# A minibinder on the helical face of a bacterial sensor protein

The starting design is an 81-residue minibinder that rests mainly through helices 1 and 4 on its target, a sensor protein from Pseudomonadota.

Target sequence: MAHHHHHHMGTLEAQTQGPGSMSFRVIEREPRAQRVALQLVAIVKLTRTALLYSDPDLRRALLQDLESNEGVRVYPREKTDKFKLQPDESVNRLIEHDIRSRLGDDTVIAQSVNDIPGVWISFKIDDDDYWVALDRDQLDTVTG

Starting design: MKKNFKKILIEVLKPLLKPVLSFFNKDFKDDFEKFLSAEDLSFDDLKKKTKKFLKKIKKEYSDGESEEFKKILKDLEDILD

Binder F5, I8, L9 and I79 cover a nonpolar patch around target A42, I43 and L46. To either side, helix 1 passes the target's acidic D65 and E70, and helix 4 meets target Y53. All structures and outcomes here are computed, and none has been checked by experiment.

Each trial edits the working design, the best binder so far, and edits carry forward only where stated.

## The central patch and its rim

Trial 1. Binder F5 touches target A42, I43 and L46, K7 meets target E70, and I79 lies against target A42, K45 and L46. What does F5H/K7Q/I79H do?

Result: Predicted binding is greatly reduced, and no reliable pose emerges. The histidines may be too polar for this patch.

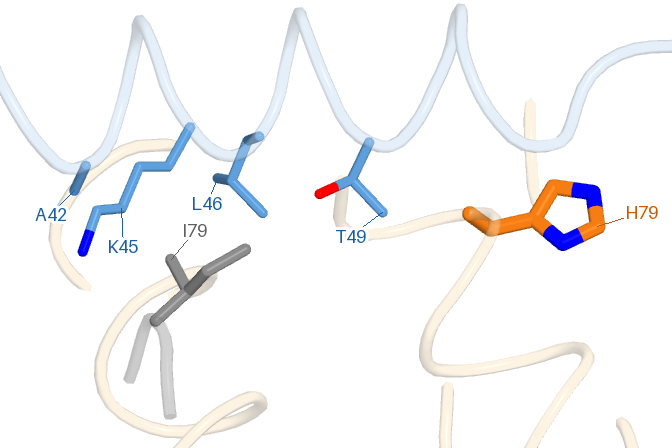
I79H overlaid on the earlier pose near target A42, K45 and L46, with the old side chain gray, the new one orange and target residues blue. Each close-up shows one of several predicted models, with close polar atoms joined by dashes; the discussion ignores those that don't recur across predictions.

Trial 2. How does I8F/D75I fare, given that I8 sits among target I43, L46 and V72, and D75 hydrogen-bonds to target Y53?

Result: Predicted affinity falls, and the binder's placement becomes uncertain. The ring may crowd the patch, while isoleucine cannot keep the hydrogen bond.

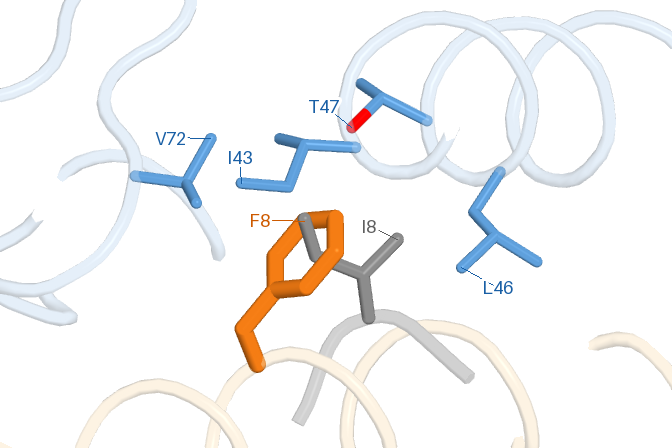
I8F beside target I43, L46, T47 and V72.

Trial 3. Binder E11 lies near the like-charged target D65, E68 grazes target Y53, and I79 covers the central patch. What follows from E11D/E68Y/I79R?

Result: The modelled interaction gets much weaker, with no dependable pose. Arginine plausibly brings charge onto nonpolar surface beside target K45, though its effect is not isolated.

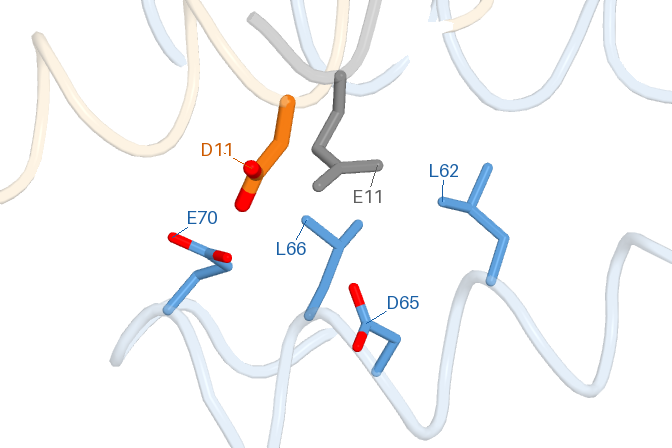
E11D overlaid on the earlier pose near target L62, D65 and L66.

Trial 4. With F5 on the central patch, E11 near target D65 and L76 just reaching target L46, what does F5W/E11H/L76Y change?

Result: The variant underperforms in silico and cannot be placed with confidence. Two enlarged side chains may fit poorly around target L46.

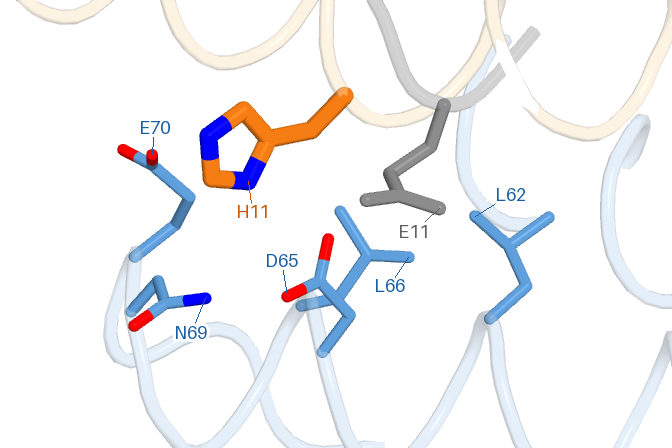
E11H near target D65, L66 and N69.

Trial 5. Binder F5 and I8 both press against target I43 and L46. What happens with F5Q/I8A?

Result: Predicted affinity falls sharply, leaving the pose unresolved. Both edits remove nonpolar surface, which probably leaves the patch poorly covered.

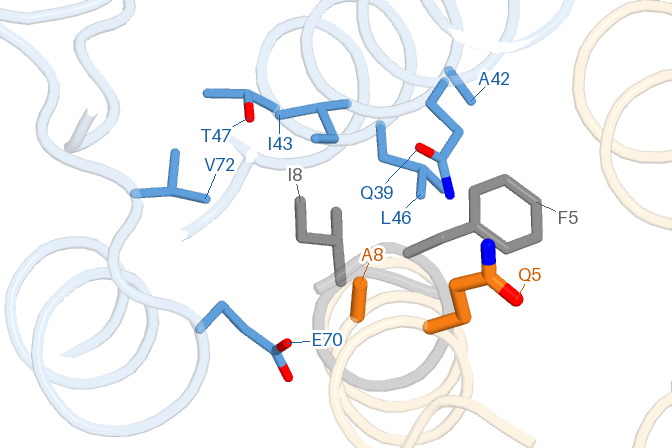
F5Q/I8A facing target A42, I43, L46 and V72.

## The binder's N-terminus and neighboring contacts

Trial 6. Binder N4 touches target V72 and hydrogen-bonds to target Q138, while K7 meets target E70. How does N4D/K7S compare?

Result: It is disfavored by the calculation, which settles on no clear pose. Making this stretch more negative may be costly beside the target's acidic rim.

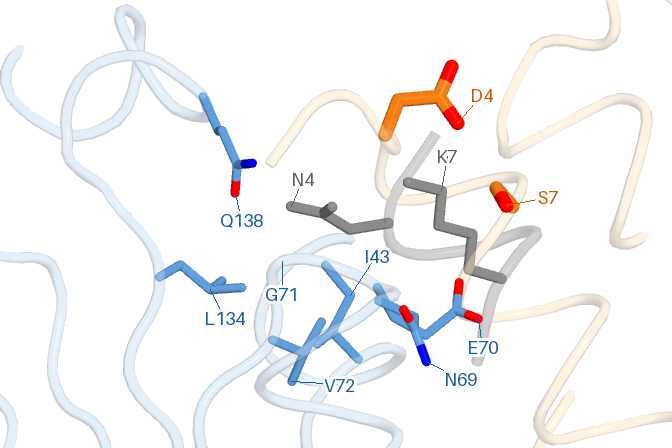
N4D/K7S overlaid on the earlier pose near target E70, V72 and Q138.

Trial 7. Binder M1 touches target Q39, L40, I43 and L139 and makes a backbone hydrogen bond with target Q138, also N4's partner. What does M1L/N4Y do?

Result: Predicted binding is improved, and both edits enter the working design. L1 contacts target I43, V72, L134 and V142. Y4 lies against target I43, L66, E70 and V72 and hydrogen-bonds to target T47. Tyrosine seems to fill space that asparagine left open, although either edit could contribute.

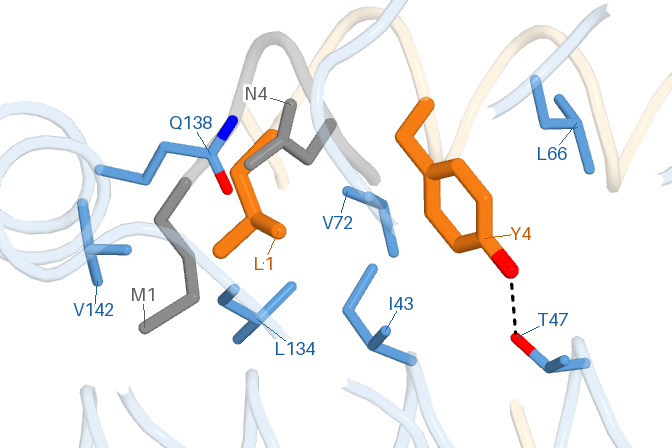
M1L/N4Y among target I43, T47, L66, V72 and L134.

Trial 8. L1 now nestles by target I43 and L134, and V12 touches target T49 and A50. What comes of L1I/V12W?

Result: The modelled interaction gets far weaker, and the pose is unreliable. Tryptophan may be too large for valine's place, and isoleucine's different branching could also matter.

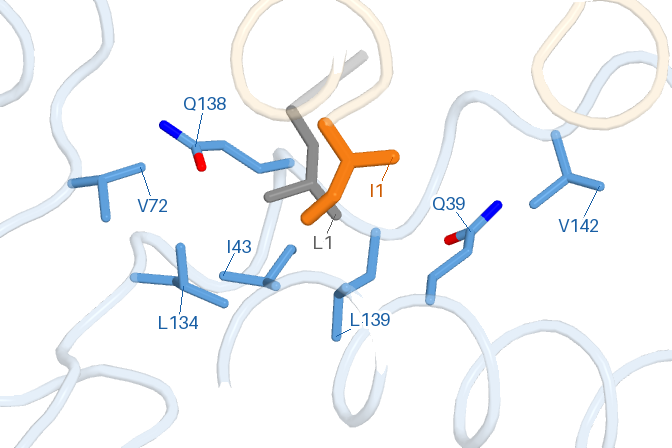
L1I near target I43, V72 and L134.

Trial 9. What about L1V/L9D/K71R, where L1 contacts target I43 and L134, L9 target L46, and K71 target Y53?

Result: Predicted binding is greatly reduced, without a trustworthy pose. One likely cost is placing aspartate's charge against a target leucine.

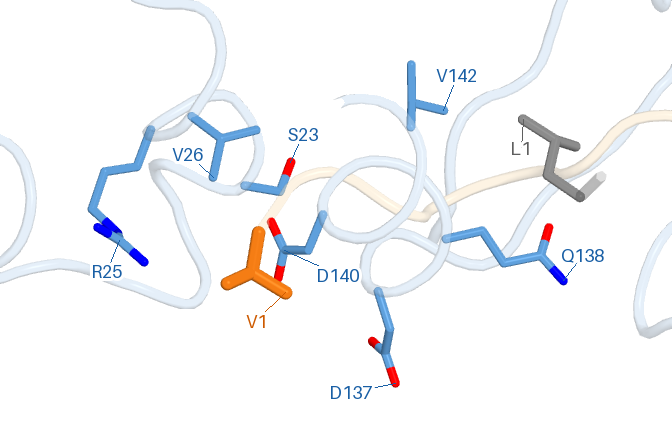
L1V overlaid on the earlier pose, with target D137, Q138, D140 and V142.

## The Y53 flank and the acidic rim

Trial 10. Binder F5 covers the central patch, D75 hydrogen-bonds to target Y53, and L76 skims target L46. How does F5M/D75S/L76K perform?

Result: The calculation strongly disfavors it and finds no convincing placement. Losing the ring and adding charge near target L46 may both disturb packing.

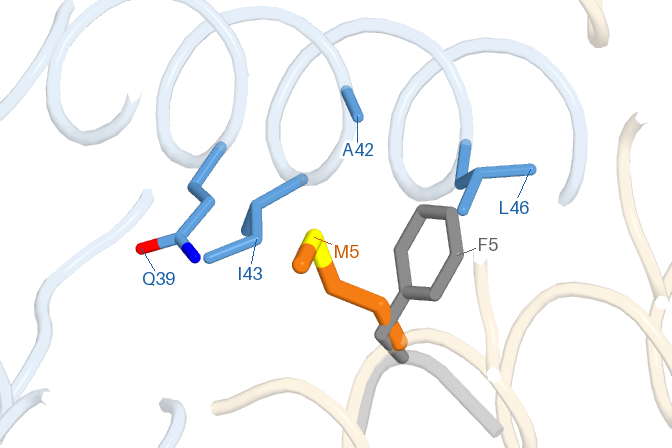
F5M facing target Q39, A42, I43 and L46.

Trial 11. K3 brushes target E70, and D75 still bonds to target Y53. What is the effect of K3L/D75G?

Result: Predicted affinity drops steeply, and the pose is uncertain. Glycine removes a hydrogen-bonding side chain and may loosen helix 4, while leucine gives up a charge suited to the acidic rim.

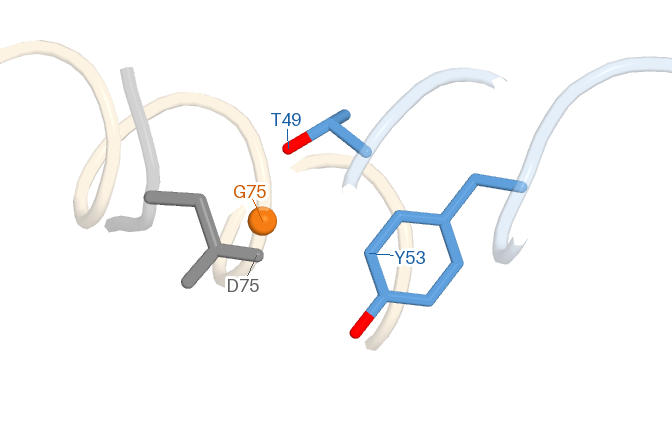
D75G beside target T49 and Y53.

Trial 12. Binder K7 now rests on target L66, while K71 and I72 touch target Y53. What does K7R/K71H/I72L do?

Result: Predicted binding is essentially unchanged, so the working design stays. R7 adds a salt bridge to target D65, L72 keeps its contact, and H71 only grazes target Y53. Small gains and losses may cancel.

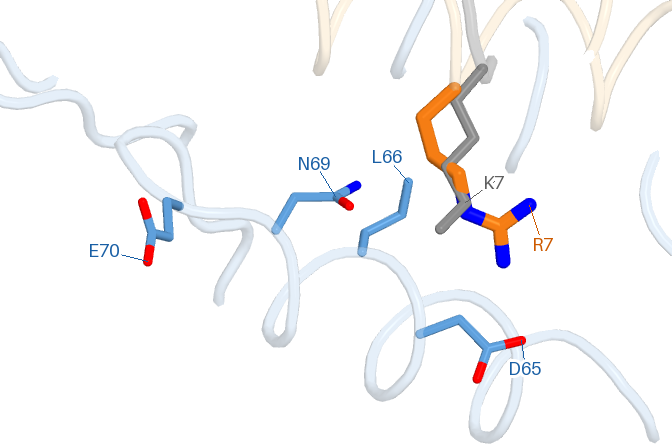
K7R near target D65, L66 and E70.

Trial 13. K3 only brushes target E70, and P15 has no consistent target contact. How does K3R/P15L fare?

Result: Predicted affinity rises markedly, and both edits are carried forward. R3 forms a salt bridge with target E70, as does binder K7, and L15 meets target A50 and Y53. Binder D78 loses a salt bridge to target K45. Charge pairing, added packing and a more regular helix without proline could all help.

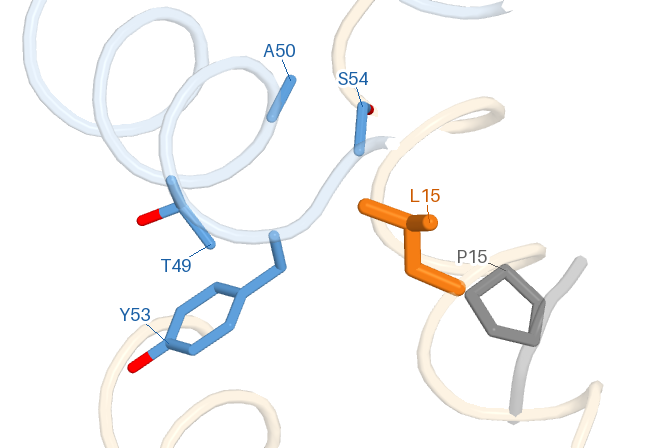
P15L beside target T49, A50, Y53 and S54.

## Along the target helix from Q39 to Y53

Trial 14. Binder F5 touches target I43 and L46, L15 target A50 and Y53, and F43 target Q39. What follows from F5M/L15V/F43H?

Result: The variant underperforms badly in silico. M5 keeps both partners, but V15 no longer reaches target A50, and H43 merely skims target L46. Thinner nonpolar packing is a plausible cause.

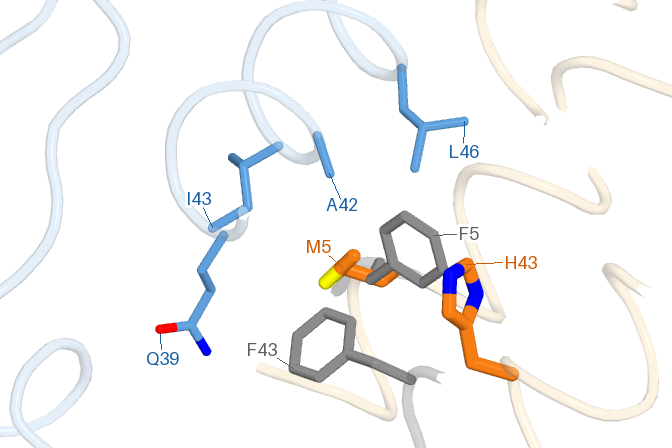
F5M/F43H near target Q39, A42, I43 and L46.

Trial 15. L1 contacts target I43 and L134, Y4 is wedged in with its hydrogen bond to target T47, and F43 meets target Q39. What does L1M/Y4K/F43W change?

Result: Predicted binding is reduced. M1 contacts target Q39, I43 and L139, K4 scarcely reaches target E70 and Q138, and W43 has no lasting contact. Losing tyrosine's packing probably matters, as may the salt bridges lost by binder R3 and K7.

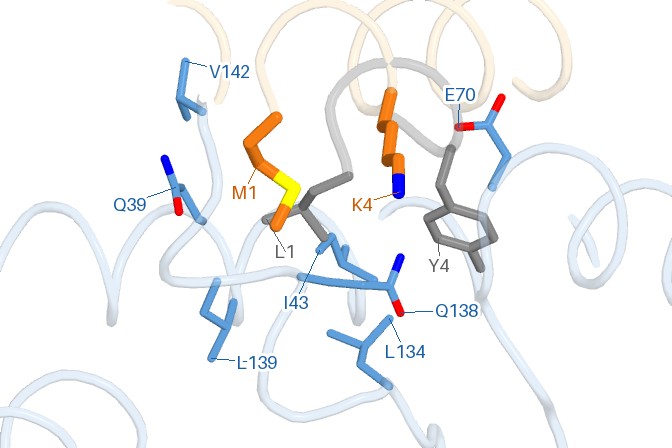
L1M/Y4K near target Q39, I43, E70 and Q138.

Trial 16. K6 has no regular target partner, whereas I79 lies on target A42, K45 and L46. How does K6N/I79V compare?

Result: The modelled interaction gets much weaker. N6 stays out of contact, V79 loses target A42, and the binder shifts, costing Y4 its hydrogen bond and some packing. Isoleucine's extra carbon may help seat the binder, though an indirect effect of K6N remains possible.

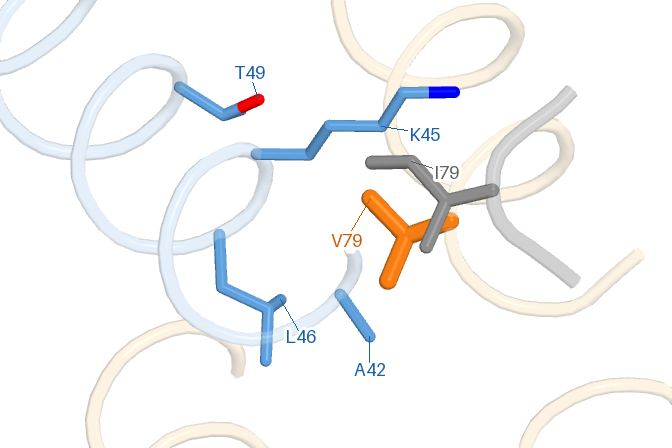
I79V facing target A42, K45, L46 and T49.

Trial 17. Binder L16 and L36 make no sustained target contact, and F43 touches target Q39. What happens with L16I/L36V/F43Y?

Result: The variant outperforms the working design in silico and replaces it. I16 reaches target Y53, and binder I72 gains target T49, while V36 and Y43 have no stable target contact. Fuller packing around target Y53 may be responsible, but no edit is isolated.

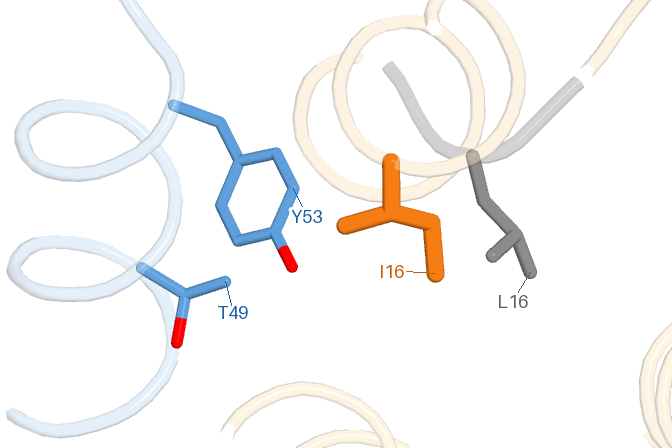
L16I beside target T49 and Y53.

Trial 18. With F5 against target I43 and L46, and E11 against target L62, what does F5Q/E11I do?

Result: Predicted affinity falls a long way. I11 still touches target L62. Q5 keeps target I43 and hydrogen-bonds to target Q39, but loses target L46. The new bond apparently cannot replace the ring's nonpolar cover.

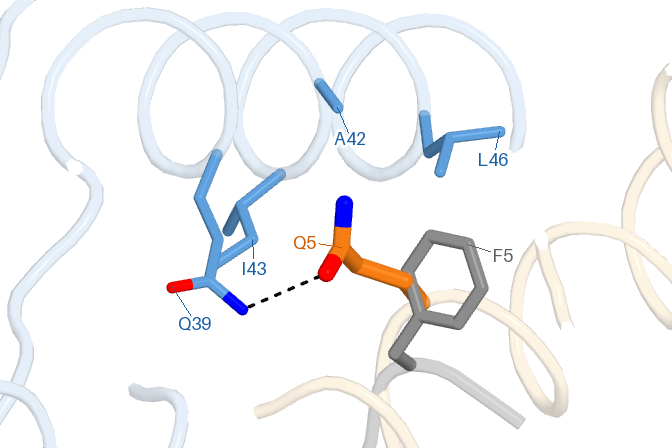
F5Q near target Q39, A42, I43 and L46.

## The whole interface

The best design overall comes from trial 17 and carries M1L/K3R/N4Y/P15L/L16I/L36V/F43Y. Its predicted binding is greatly improved over the start, and its interface is modelled with confidence.

Final design: LKRYFKKILIEVLKLILKPVLSFFNKDFKDDFEKFVSAEDLSYDDLKKKTKKFLKKIKKEYSDGESEEFKKILKDLEDILD

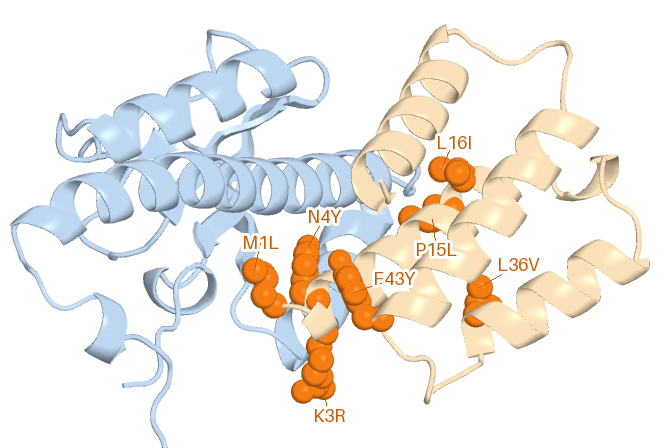
The final complex, with the target pale blue, the binder pale orange and side chains that differ from the start as orange spheres.

The predictions favor a closely fitted nonpolar core, with binder F5, I8, L9, V12 and I79 covering the target helix from A42 to A50. At one end they favor leucine at binder position 1 and tyrosine at 4, whose hydroxyl can bond to target T47. At the other they favor aliphatic side chains at binder positions 15, 16 and 72 around target Y53.

Charges are favored at the edges: positive at binder positions 3 and 7, near target E70 and D65, and aspartate at 75, which pairs with target K45 in the final design. Because edits came in groups, these preferences are inferences. The calculations argue against polar or charged replacements in the core, bulkier rings at binder positions 5, 8 and 12, shorter side chains at 8, 15 and 79, and added negative charge beside the target's acidic rim.